A protein surface built mostly from β-strands poses an awkward chemical problem. Greasy side chains lie beside hydroxyls and charges, and a binder that covers them must make up for the water it strips from each polar group. The site considered here, on eukaryotic Sm protein F, is such a mixture.

The target sequence: MNRIVNNNQPINPKPFLNSLLGKKVIVKLKWGNRFSGTLISTDDWMNLHLIKTEELIGFDHGEKIGELMIRYNNVMWISKC

The starting antibody Fv: VH: QVQLQESGPGLVKPSETLSLTCTVSGFSDSNYRDHWVRQAPGKGLEWLGVIFRDGSTNYNTPFTSRLTISVDTSKNQFSLKLSSVTAADTAVYYCARDVVLAFDHWGQGTLVTVSS VL: EIVLTQSPDFQSVTPKEKVTITCRASQSDEFIAHWYQQKPDQSPKLLIKHSDELNSGIPSRFSGSGSGTDFTLTINSLEAEDAATYYCQQQGYDHVTFGQGTKLEIK

Here is the predicted structure of the unmutated complex.
């Protein structure tokens, strides 16, 4: 499985999110923004804690963000890099 | 602040089961994993295994047949049982907690000697 | 199975010198590397987390760098109290590996 899409399907995303801990991921928000970063924590509501985060613009890396918390309800999908 | 304390017998006979408990006190993030690590005299650190909040475990490969890690959430404790011990299991045993994939909380360690 | 190999195994150093310890993973850049200091008869103490983040309370002469399979701990201007054994650690979701350790002694 390369990606989890937040679309209310019956598959529990928690085991996949746990398998991403410590790995570099790409997160796309429902509004179109994309971020890459290392996932170091996820909570019981699947909110994401990223470090070394960059916002992605087109095919290139964009603005460096550093540490970012992302609410899962804003996530369109998350994928391992 | 999270504090961890190992407890259990310091002497275990060969072929018996080594049993230790780690008592955790203080507040911590809800996203944590608890670990056992040991260190034989004069040797390096050896990771034994992890237990997650949901009680699931994963053990270092050499220990999969002998190791059981469990949790008692009502007592804020997690424990280690290592069966069929030999002198090679003599070590200082540490419990540790990770919150953001780093072990920033360690117990003080307890020496367990396996001797007849 | 991931093996972490530290270099050197042992080093005797003069105070105020710069010390570099390396840690090489046998595979995978999927894990976060950490560094621990252990003095005799004490528990390990986290120095550097997430490859390059100084842990709270750790002196700024310690620093970490690296990514992928190659990681480095640097001690700028070594002090006598830094005599200890240093371990790198790689941690994934459900598995952990430590390096074999690097013992630093003061000349």
């Amino acid at each position: 499985m390369n990606r989890i899409v937040n679309n209310n399907q019956p598959i529990n995303p928690k085991p996949f999110l746990n398998s991403l801990l410590g790995k570099k991921v790409i997160v796309k928000l429902k509004w179109g923004n994309r971020f890459s970063g290392t996932l170091i924590s996820t909570d019981d509501w699947m909110n994401l804690h990223l470090i070394k985060t960059e916002e992605l613009i087109g095919f290139d890396h964009g603005e460096k963000i550093g540490e970012l918390m992302i609410r899962y309800n804003n996530v369109m999908w998350i994928s391992k890099c | 602040q999270v504090q961890l304390q190992e407890s259990g017998p310091g002497l275990v006979k060969p072929s018996e089961t080594l049993s230790l408990t780690c008592t955790v006190s203080g507040f911590s993030d809800s996203n944590y994993r608890d670990h056992w690590v040991r260190q034989a005299p004069g040797k390096g650190l050896e990771w034994l295994g992890v237990i997650f909040r949901d009680g699931s475990t994963n053990y270092n490969t050499p220990f999969t047949s002998r190791l059981t890690i469990s949790v008692d959430t009502s007592k804020n404790q997690f424990s280690l049982k290592l069966s069929s011990v030999t002198a090679a299991d003599t070590a200082v045993y540490y419990c540790a907690r990770d919150v953001v994939l780093a072990f920033d909380h360690w117990g003080q360690g307890t020496l367990v000697t396996v001797s007849s | 199975e991931i093996v972490l190999t530290q270099s050197p195994d042992f080093q005797s150093v003069t105070p105020k010198e710069k010390v570099t310890i390396t840690c090489r993973a046998s595979q995978s850049d999927e894990f976060i590397a950490h560094w621990y200091q252990q003095k005799p008869d004490q528990s390990p103490k986290l120095l550097i987390k997430h490859s390059d983040e100084l842990n709270s309370g750790i002196p700024s002469r310690f620093s970490g760098s690296g990514s992928g399979t190659d990681f480095t701990l640097t001690i700028n201007s070594l002090e006598a109290e830094d005599a200890a054994t240093y371990y790198c650690q790689q941690q994934g979701y459900d598995h952990v590996t430590f390096g074999q350790g690097t013992k630093l002694e003061i000349k």

HC and LC denote the binder's heavy and light chains, each numbered sequentially rather than by an antibody convention. All structures and outcomes come from computation, not from experiment. Each mutant is built on the current lead and compared with it, beginning with the starting design.

## Mutant 1: LC H50I

The short version for LC H50I: likely worse binding. This replacement in CDR-L2 trades a polar ring for a branched hydrocarbon. Neither the start nor the mutant docks reliably, so there are no contacts to explain the drop, and the start remains the current lead.

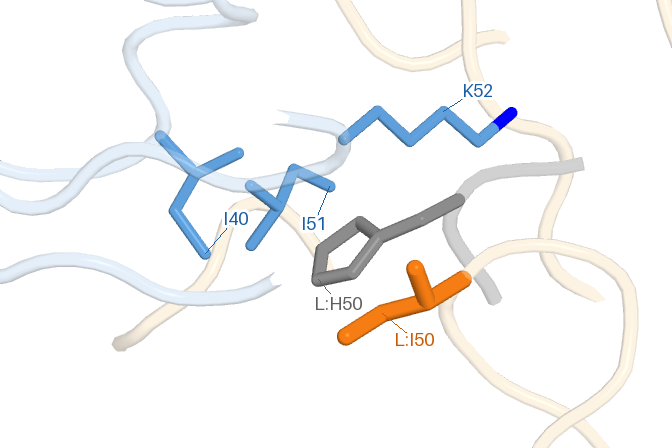
LC H50I, with the old side chain in gray, the new one in orange, and target Ile40, Ile51 and Lys52 in blue. These views use one predicted model apiece and draw its polar contacts as dashes; the text goes by what most predictions agree on, which may be fewer bonds.

## Mutant 2: HC R33G, LC F31I

Given HC R33G and LC F31I, the antibody will likely bind the target worse. CDR-H1 loses a positive charge and CDR-L1 an aromatic ring. With no dependable complex before or after, the cause stays open, and neither replacement is kept.

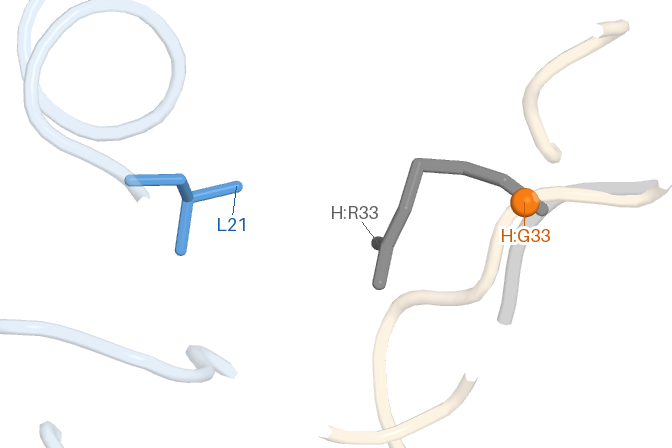
HC R33G, shown with target Leu21.

## Mutant 3: LC F31D, LC H50Y

Pairing LC F31D with LC H50Y likely favors complex formation, and this mutant becomes the current lead. A defined binding mode emerges where there was none. LC Asp31 hydrogen-bonds to target Thr38 and, backbone to backbone, to target Gly22, while LC Tyr50 rests against target Ile40 and Ile51.

Both matches make chemical sense: a small polar residue meets a threonine, and a broad ring covers hydrocarbon. Because they arrive together, neither can claim the gain alone.

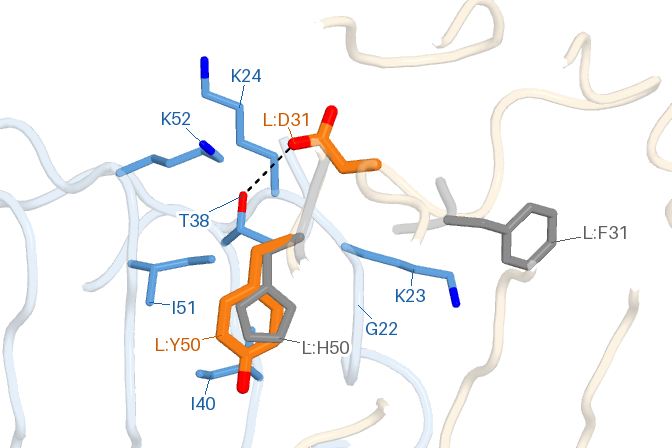
LC H50Y and F31D among target Gly22, Lys23, Lys24, Thr38, Ile40, Ile51 and Lys52.

## Mutant 4: HC N31L, HC L101V, LC D52R

Should the binder carry HC N31L, HC L101V and LC D52R, its predicted affinity falls sharply. In the current lead, HC Asn31 hydrogen-bonds to target Ser41 and the Thr42 backbone, HC Leu101 packs against target Leu21 and Ile40, and LC Asp52 forms a salt bridge with target Lys52.

The mutant, which has no reliable placement, removes an amide, shortens a hydrophobic side chain and puts positive charge near a lysine. Any of these could be responsible.

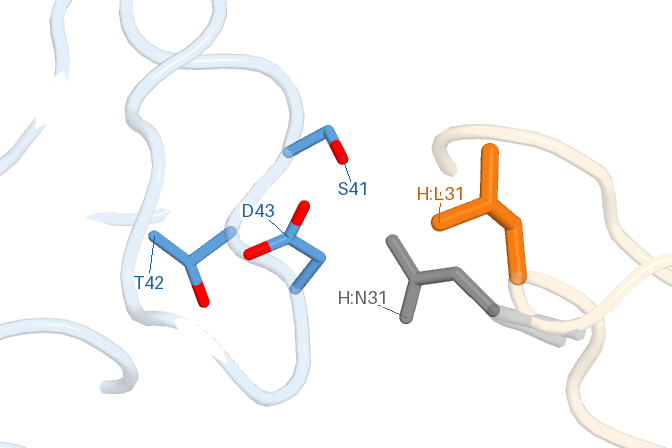
HC N31L overlaid on the earlier pose, with target Ser41, Thr42 and Asp43.

## Mutant 5: HC V100I, LC Y50F, LC Y93R

The computed verdict on HC V100I with LC Y50F and Y93R is strongly detrimental. Beforehand, HC Val100 grazes target Ile40, LC Tyr50 covers target Ile40 and Ile51, and LC Tyr93 lies against target Asn18 and Leu21, hydrogen-bonding to the former. Afterward, no clear binding mode remains. The arginine is the most drastic chemical change, but this mutant cannot separate the three.

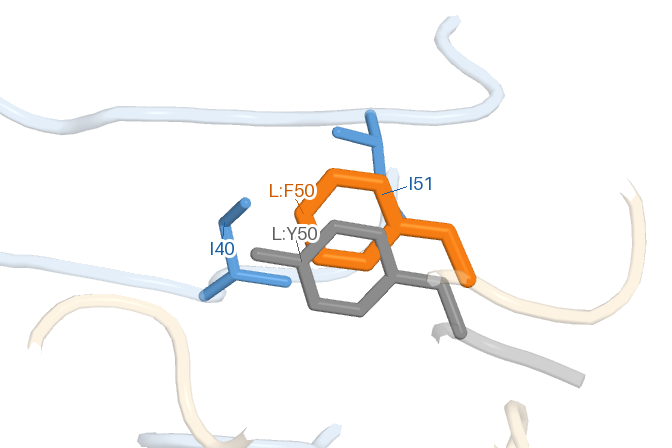
LC Y50F with target Ile40 and Ile51.

## Mutant 6: LC Y93Q

Against this target, LC Y93Q is predicted to make a far worse binder than the current lead. Glutamine at this CDR-L3 position could in principle still hydrogen-bond to target Asn18, yet the complex loses its definition. That suggests the ring's packing against target Asn18 and Leu21 matters.

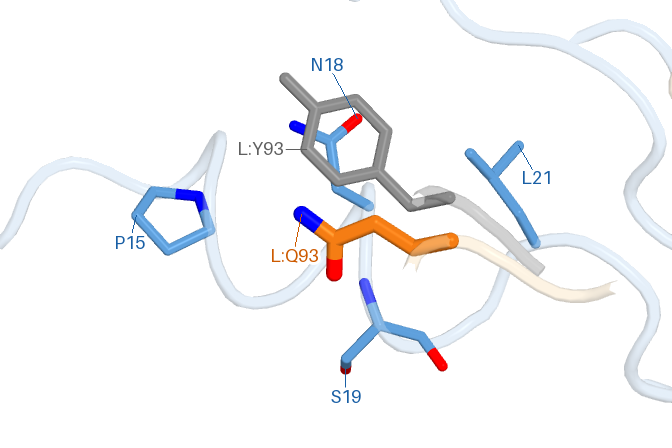
LC Y93Q with target Pro15, Asn18, Ser19 and Leu21.

## Mutant 7: LC D29V

In short, LC D29V likely means worse binding. LC Asp29, in CDR-L1, only brushes target Lys23 and Lys80, but the valine mutant cannot be placed with confidence. Opposite charges attract at a distance, so the aspartate may contribute more than its light contact implies.

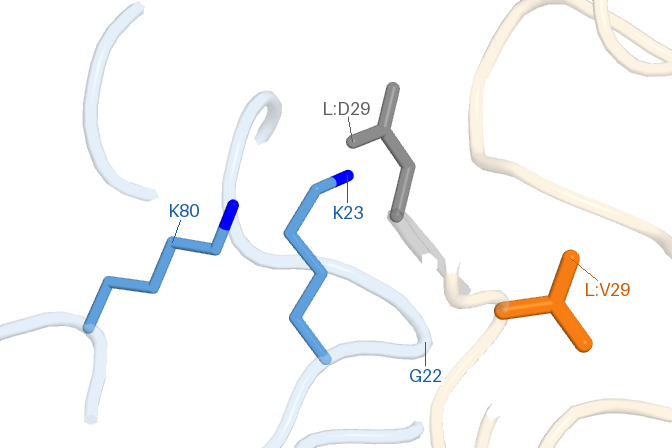
LC D29V overlaid on the earlier pose, with target Gly22, Lys23 and Lys80.

## Mutant 8: HC L101Y, LC D31N

If the antibody receives HC L101Y and LC D31N, it will likely bind far worse. Its docking becomes uncertain. Tyrosine may be too bulky for the spot where HC Leu101 meets target Leu21 and Ile40. Alternatively, neutralizing LC Asp31 may unsettle its hydrogen bonding with target Gly22 and Thr38.

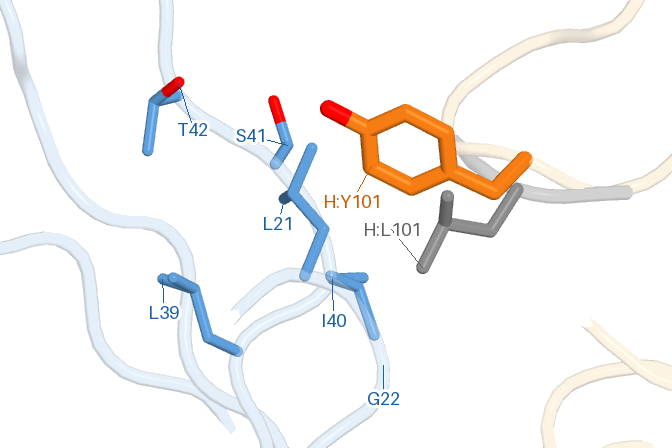
HC L101Y overlaid on the earlier pose, with target Leu21, Gly22, Leu39, Ile40, Ser41 and Thr42.

## Mutant 9: LC Y93L

LC Y93L likely disfavors complex formation, and by a wide margin. Leucine offers hydrocarbon to target Leu21, but has neither a flat ring nor a hydroxyl for target Asn18, and no convincing complex results. Taken with the glutamine result, this suggests that tyrosine supplies a combination of shape and polarity that neither substitute matches.

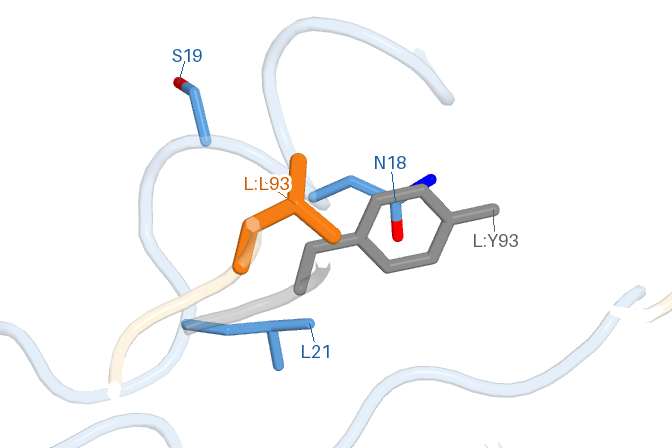
LC Y93L with target Asn18, Ser19 and Leu21.

## Mutant 10: LC D52Y, LC Y93E

With LC D52Y and Y93E in place, affinity is expected to drop steeply. One replacement removes the charge that pairs with target Lys52, and the other removes the ring lying on target Asn18 and Leu21. The binding mode dissolves. Losing LC Tyr93 could be enough on its own, so the cost of D52Y is unknown.

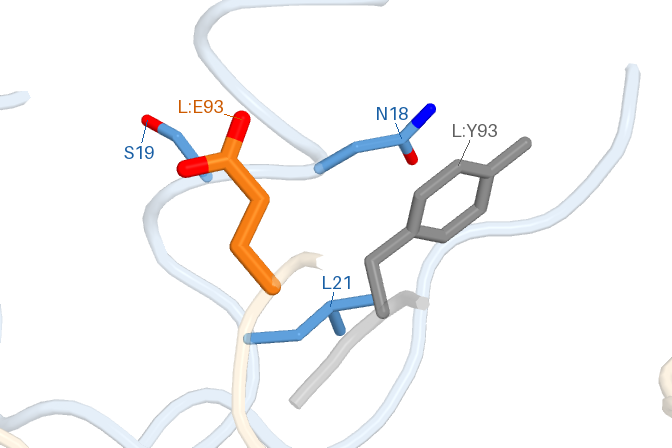
LC Y93E overlaid on the earlier pose, with target Asn18, Ser19 and Leu21.

## Mutant 11: HC D34W, LC I32L

For HC D34W plus LC I32L, the predicted verdict is severely detrimental. HC Asp34 has no consistent target contact, while LC Ile32 leans on target Thr38. The mutant has no trustworthy pose to inspect, but a bulky tryptophan might distort the binder's own loops, or leucine's different branching might spoil the fit.

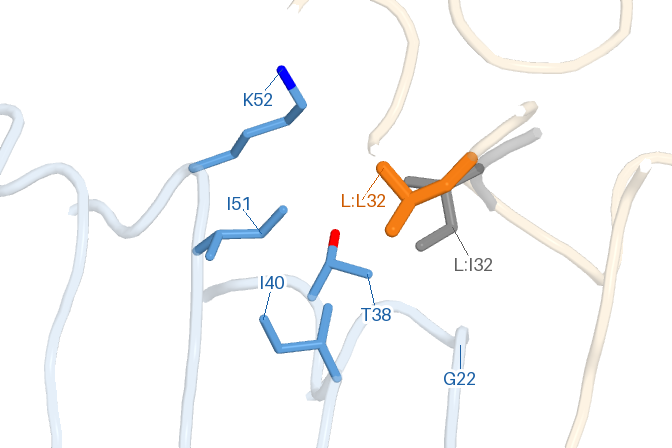
LC I32L with target Gly22, Thr38, Ile40, Ile51 and Lys52.

## Mutant 12: HC V100L, LC I32A

The mutant bearing HC V100L and LC I32A is modelled as a much worse binder than the current lead. It enlarges a side chain that skims target Ile40 and trims the one touching target Thr38, leaving no settled complex. Both mutants that alter LC Ile32 fare badly, which hints that its shape matters, though neither isolates it.

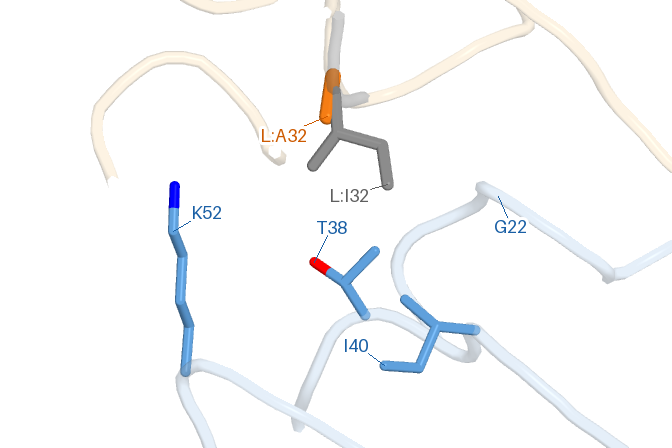
LC I32A with target Gly22, Thr38, Ile40 and Lys52.

## Mutant 13: LC D29I

The short version for LC D29I: binding is likely weaker. Like valine, isoleucine removes the negative charge near target Lys23 and Lys80 and leaves the docking unresolved. Branched hydrocarbon seems a poor substitute for a carboxylate beside these lysines.

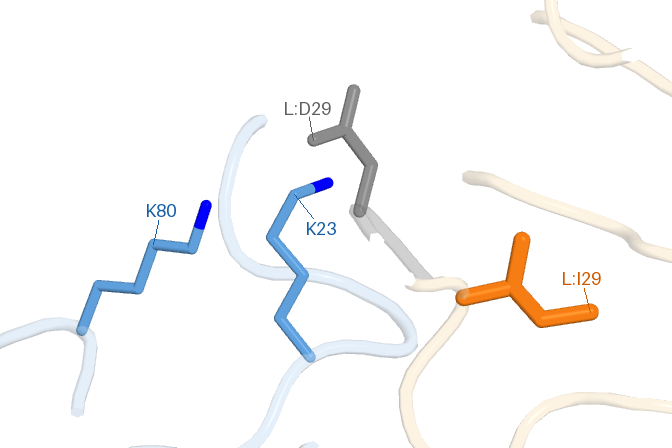
LC D29I overlaid on the earlier pose, with target Lys23 and Lys80.

## Mutant 14: HC R53I

Given HC R53I, the antibody will likely bind about as well as before. HC Arg53, in CDR-H2, forms a salt bridge with target Asp44, whereas isoleucine finds no lasting partner. The hydrogen bond from HC Asn31 to the target's Thr42 backbone also disappears. These interactions may earn little more than they cost in lost hydration. The current lead keeps its arginine.

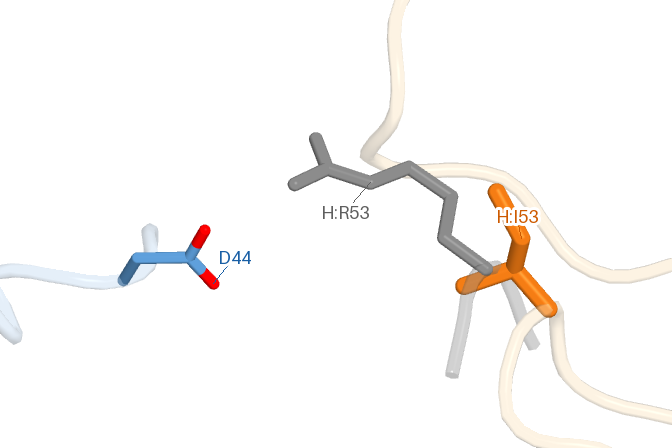
HC R53I with target Asp44.

## Mutant 15: HC V100K

HC V100K likely favors complex formation, and it is carried forward. Where valine in CDR-H3 only just reaches target Ile40, lysine lies along target Ile40, Ser41 and His49 and hydrogen-bonds to the histidine. The gain plausibly draws on both parts of lysine: a long hydrocarbon stem for packing and an amino tip for a polar partner.

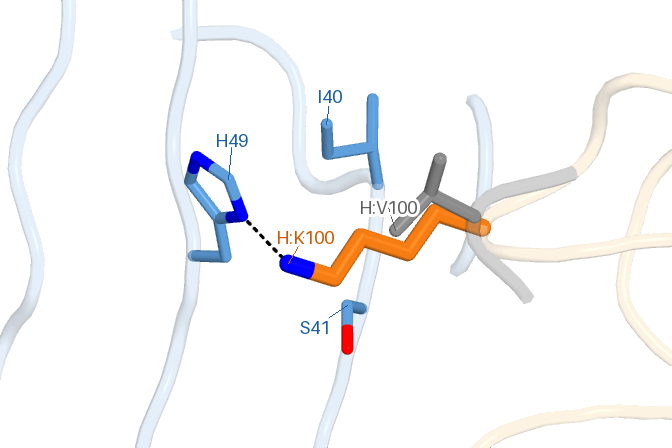
HC V100K with target Ile40, Ser41 and His49.

## Mutant 16: HC N31S, LC E30L, LC D52E

Should the binder carry HC N31S, LC E30L and LC D52E, its predicted affinity rises, and all three join the current lead. HC Ser31 only grazes target Ser41 and Thr42, where asparagine made hydrogen bonds. LC Glu52 packs against target Lys52 in place of aspartate's salt bridge, and a backbone hydrogen bond between LC Tyr50 and that lysine is lost.

Meanwhile, LC Leu30 gives up glutamate's salt bridge with target Lys23 to lie against Gly22 and Lys23, and LC Asp29 gains both packing and a salt bridge with that lysine. This closer fit may outweigh the lost polar bonds, but no single replacement can be credited.

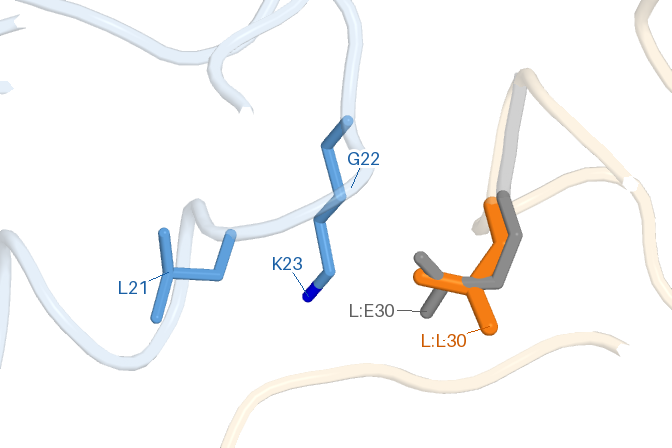
LC E30L with target Leu21, Gly22 and Lys23.

## Mutant 17: LC D29W, LC I32R

The computed verdict on LC D29W with LC I32R is heavily detrimental, and neither is kept. Tryptophan cannot reproduce LC Asp29's salt bridges with target Lys23 and Lys80, and arginine puts a long, charged side chain where LC Ile32 meets target Thr38. The mutant has no credible pose, perhaps because both replacements add bulk and shift the loop's charge toward positive beside a lysine-rich surface.

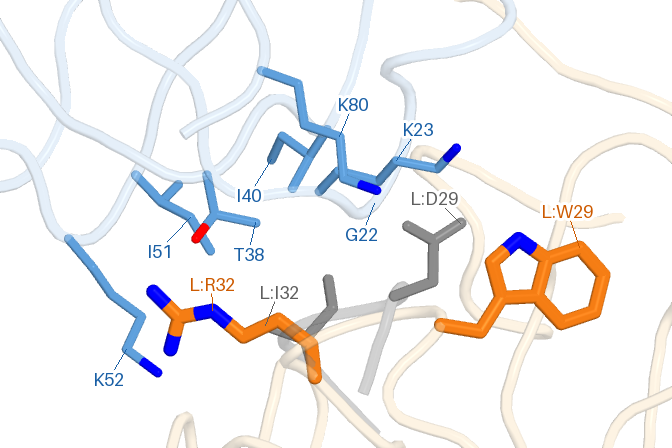
LC I32R and D29W overlaid on the earlier pose, with target Gly22, Lys23, Thr38, Ile40, Ile51, Lys52 and Lys80.

## What this target asks of a binder

The best design overall is mutant 16, which differs from the start by HC N31S and V100K and by LC E30L, F31D, H50Y and D52E. It is predicted to bind far better than the start, although its modelled interface carries only moderate confidence.

Its sequence: VH: QVQLQESGPGLVKPSETLSLTCTVSGFSDSSYRDHWVRQAPGKGLEWLGVIFRDGSTNYNTPFTSRLTISVDTSKNQFSLKLSSVTAADTAVYYCARDVKLAFDHWGQGTLVTVSS VL: EIVLTQSPDFQSVTPKEKVTITCRASQSDLDIAHWYQQKPDQSPKLLIKYSEELNSGIPSRFSGSGSGTDFTLTINSLEAEDAATYYCQQQGYDHVTFGQGTKLEIK

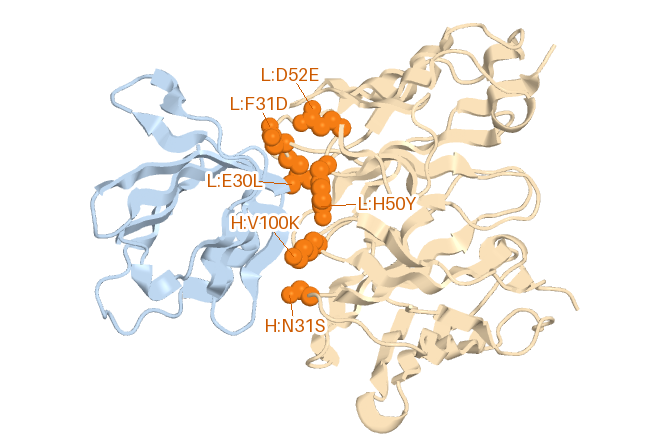
The whole final complex, with the target in pale blue, the binder in pale orange and side chains that differ from the start as orange spheres.

The predictions favor covering target Leu21, Ile40 and Ile51 with well-fitted nonpolar surface, supplied here by HC Leu101, LC Tyr50 and LC Tyr93. Single replacements give the clearest support to three choices: tyrosine at LC 93, combining packing with a hydrogen bond to target Asn18; a long, polar-tipped lysine at HC 100, reaching target His49; and an acid at LC 29, facing target Lys23 and Lys80.

Combined replacements lend more tentative support to leucine at LC 30 against target Gly22 and Lys23, aspartate and isoleucine at LC 31 and 32 around target Thr38, and an acid at LC 52 beside target Lys52.

The predictions argue against giving up the tyrosine at LC 93 or making LC 29 hydrophobic and, less directly, against resizing HC Leu101 or LC Ile32 or adding arginine near the target's lysines. The salt bridge to target Asp44 appears dispensable, a reminder that a contact seen in a model need not be one the complex depends on.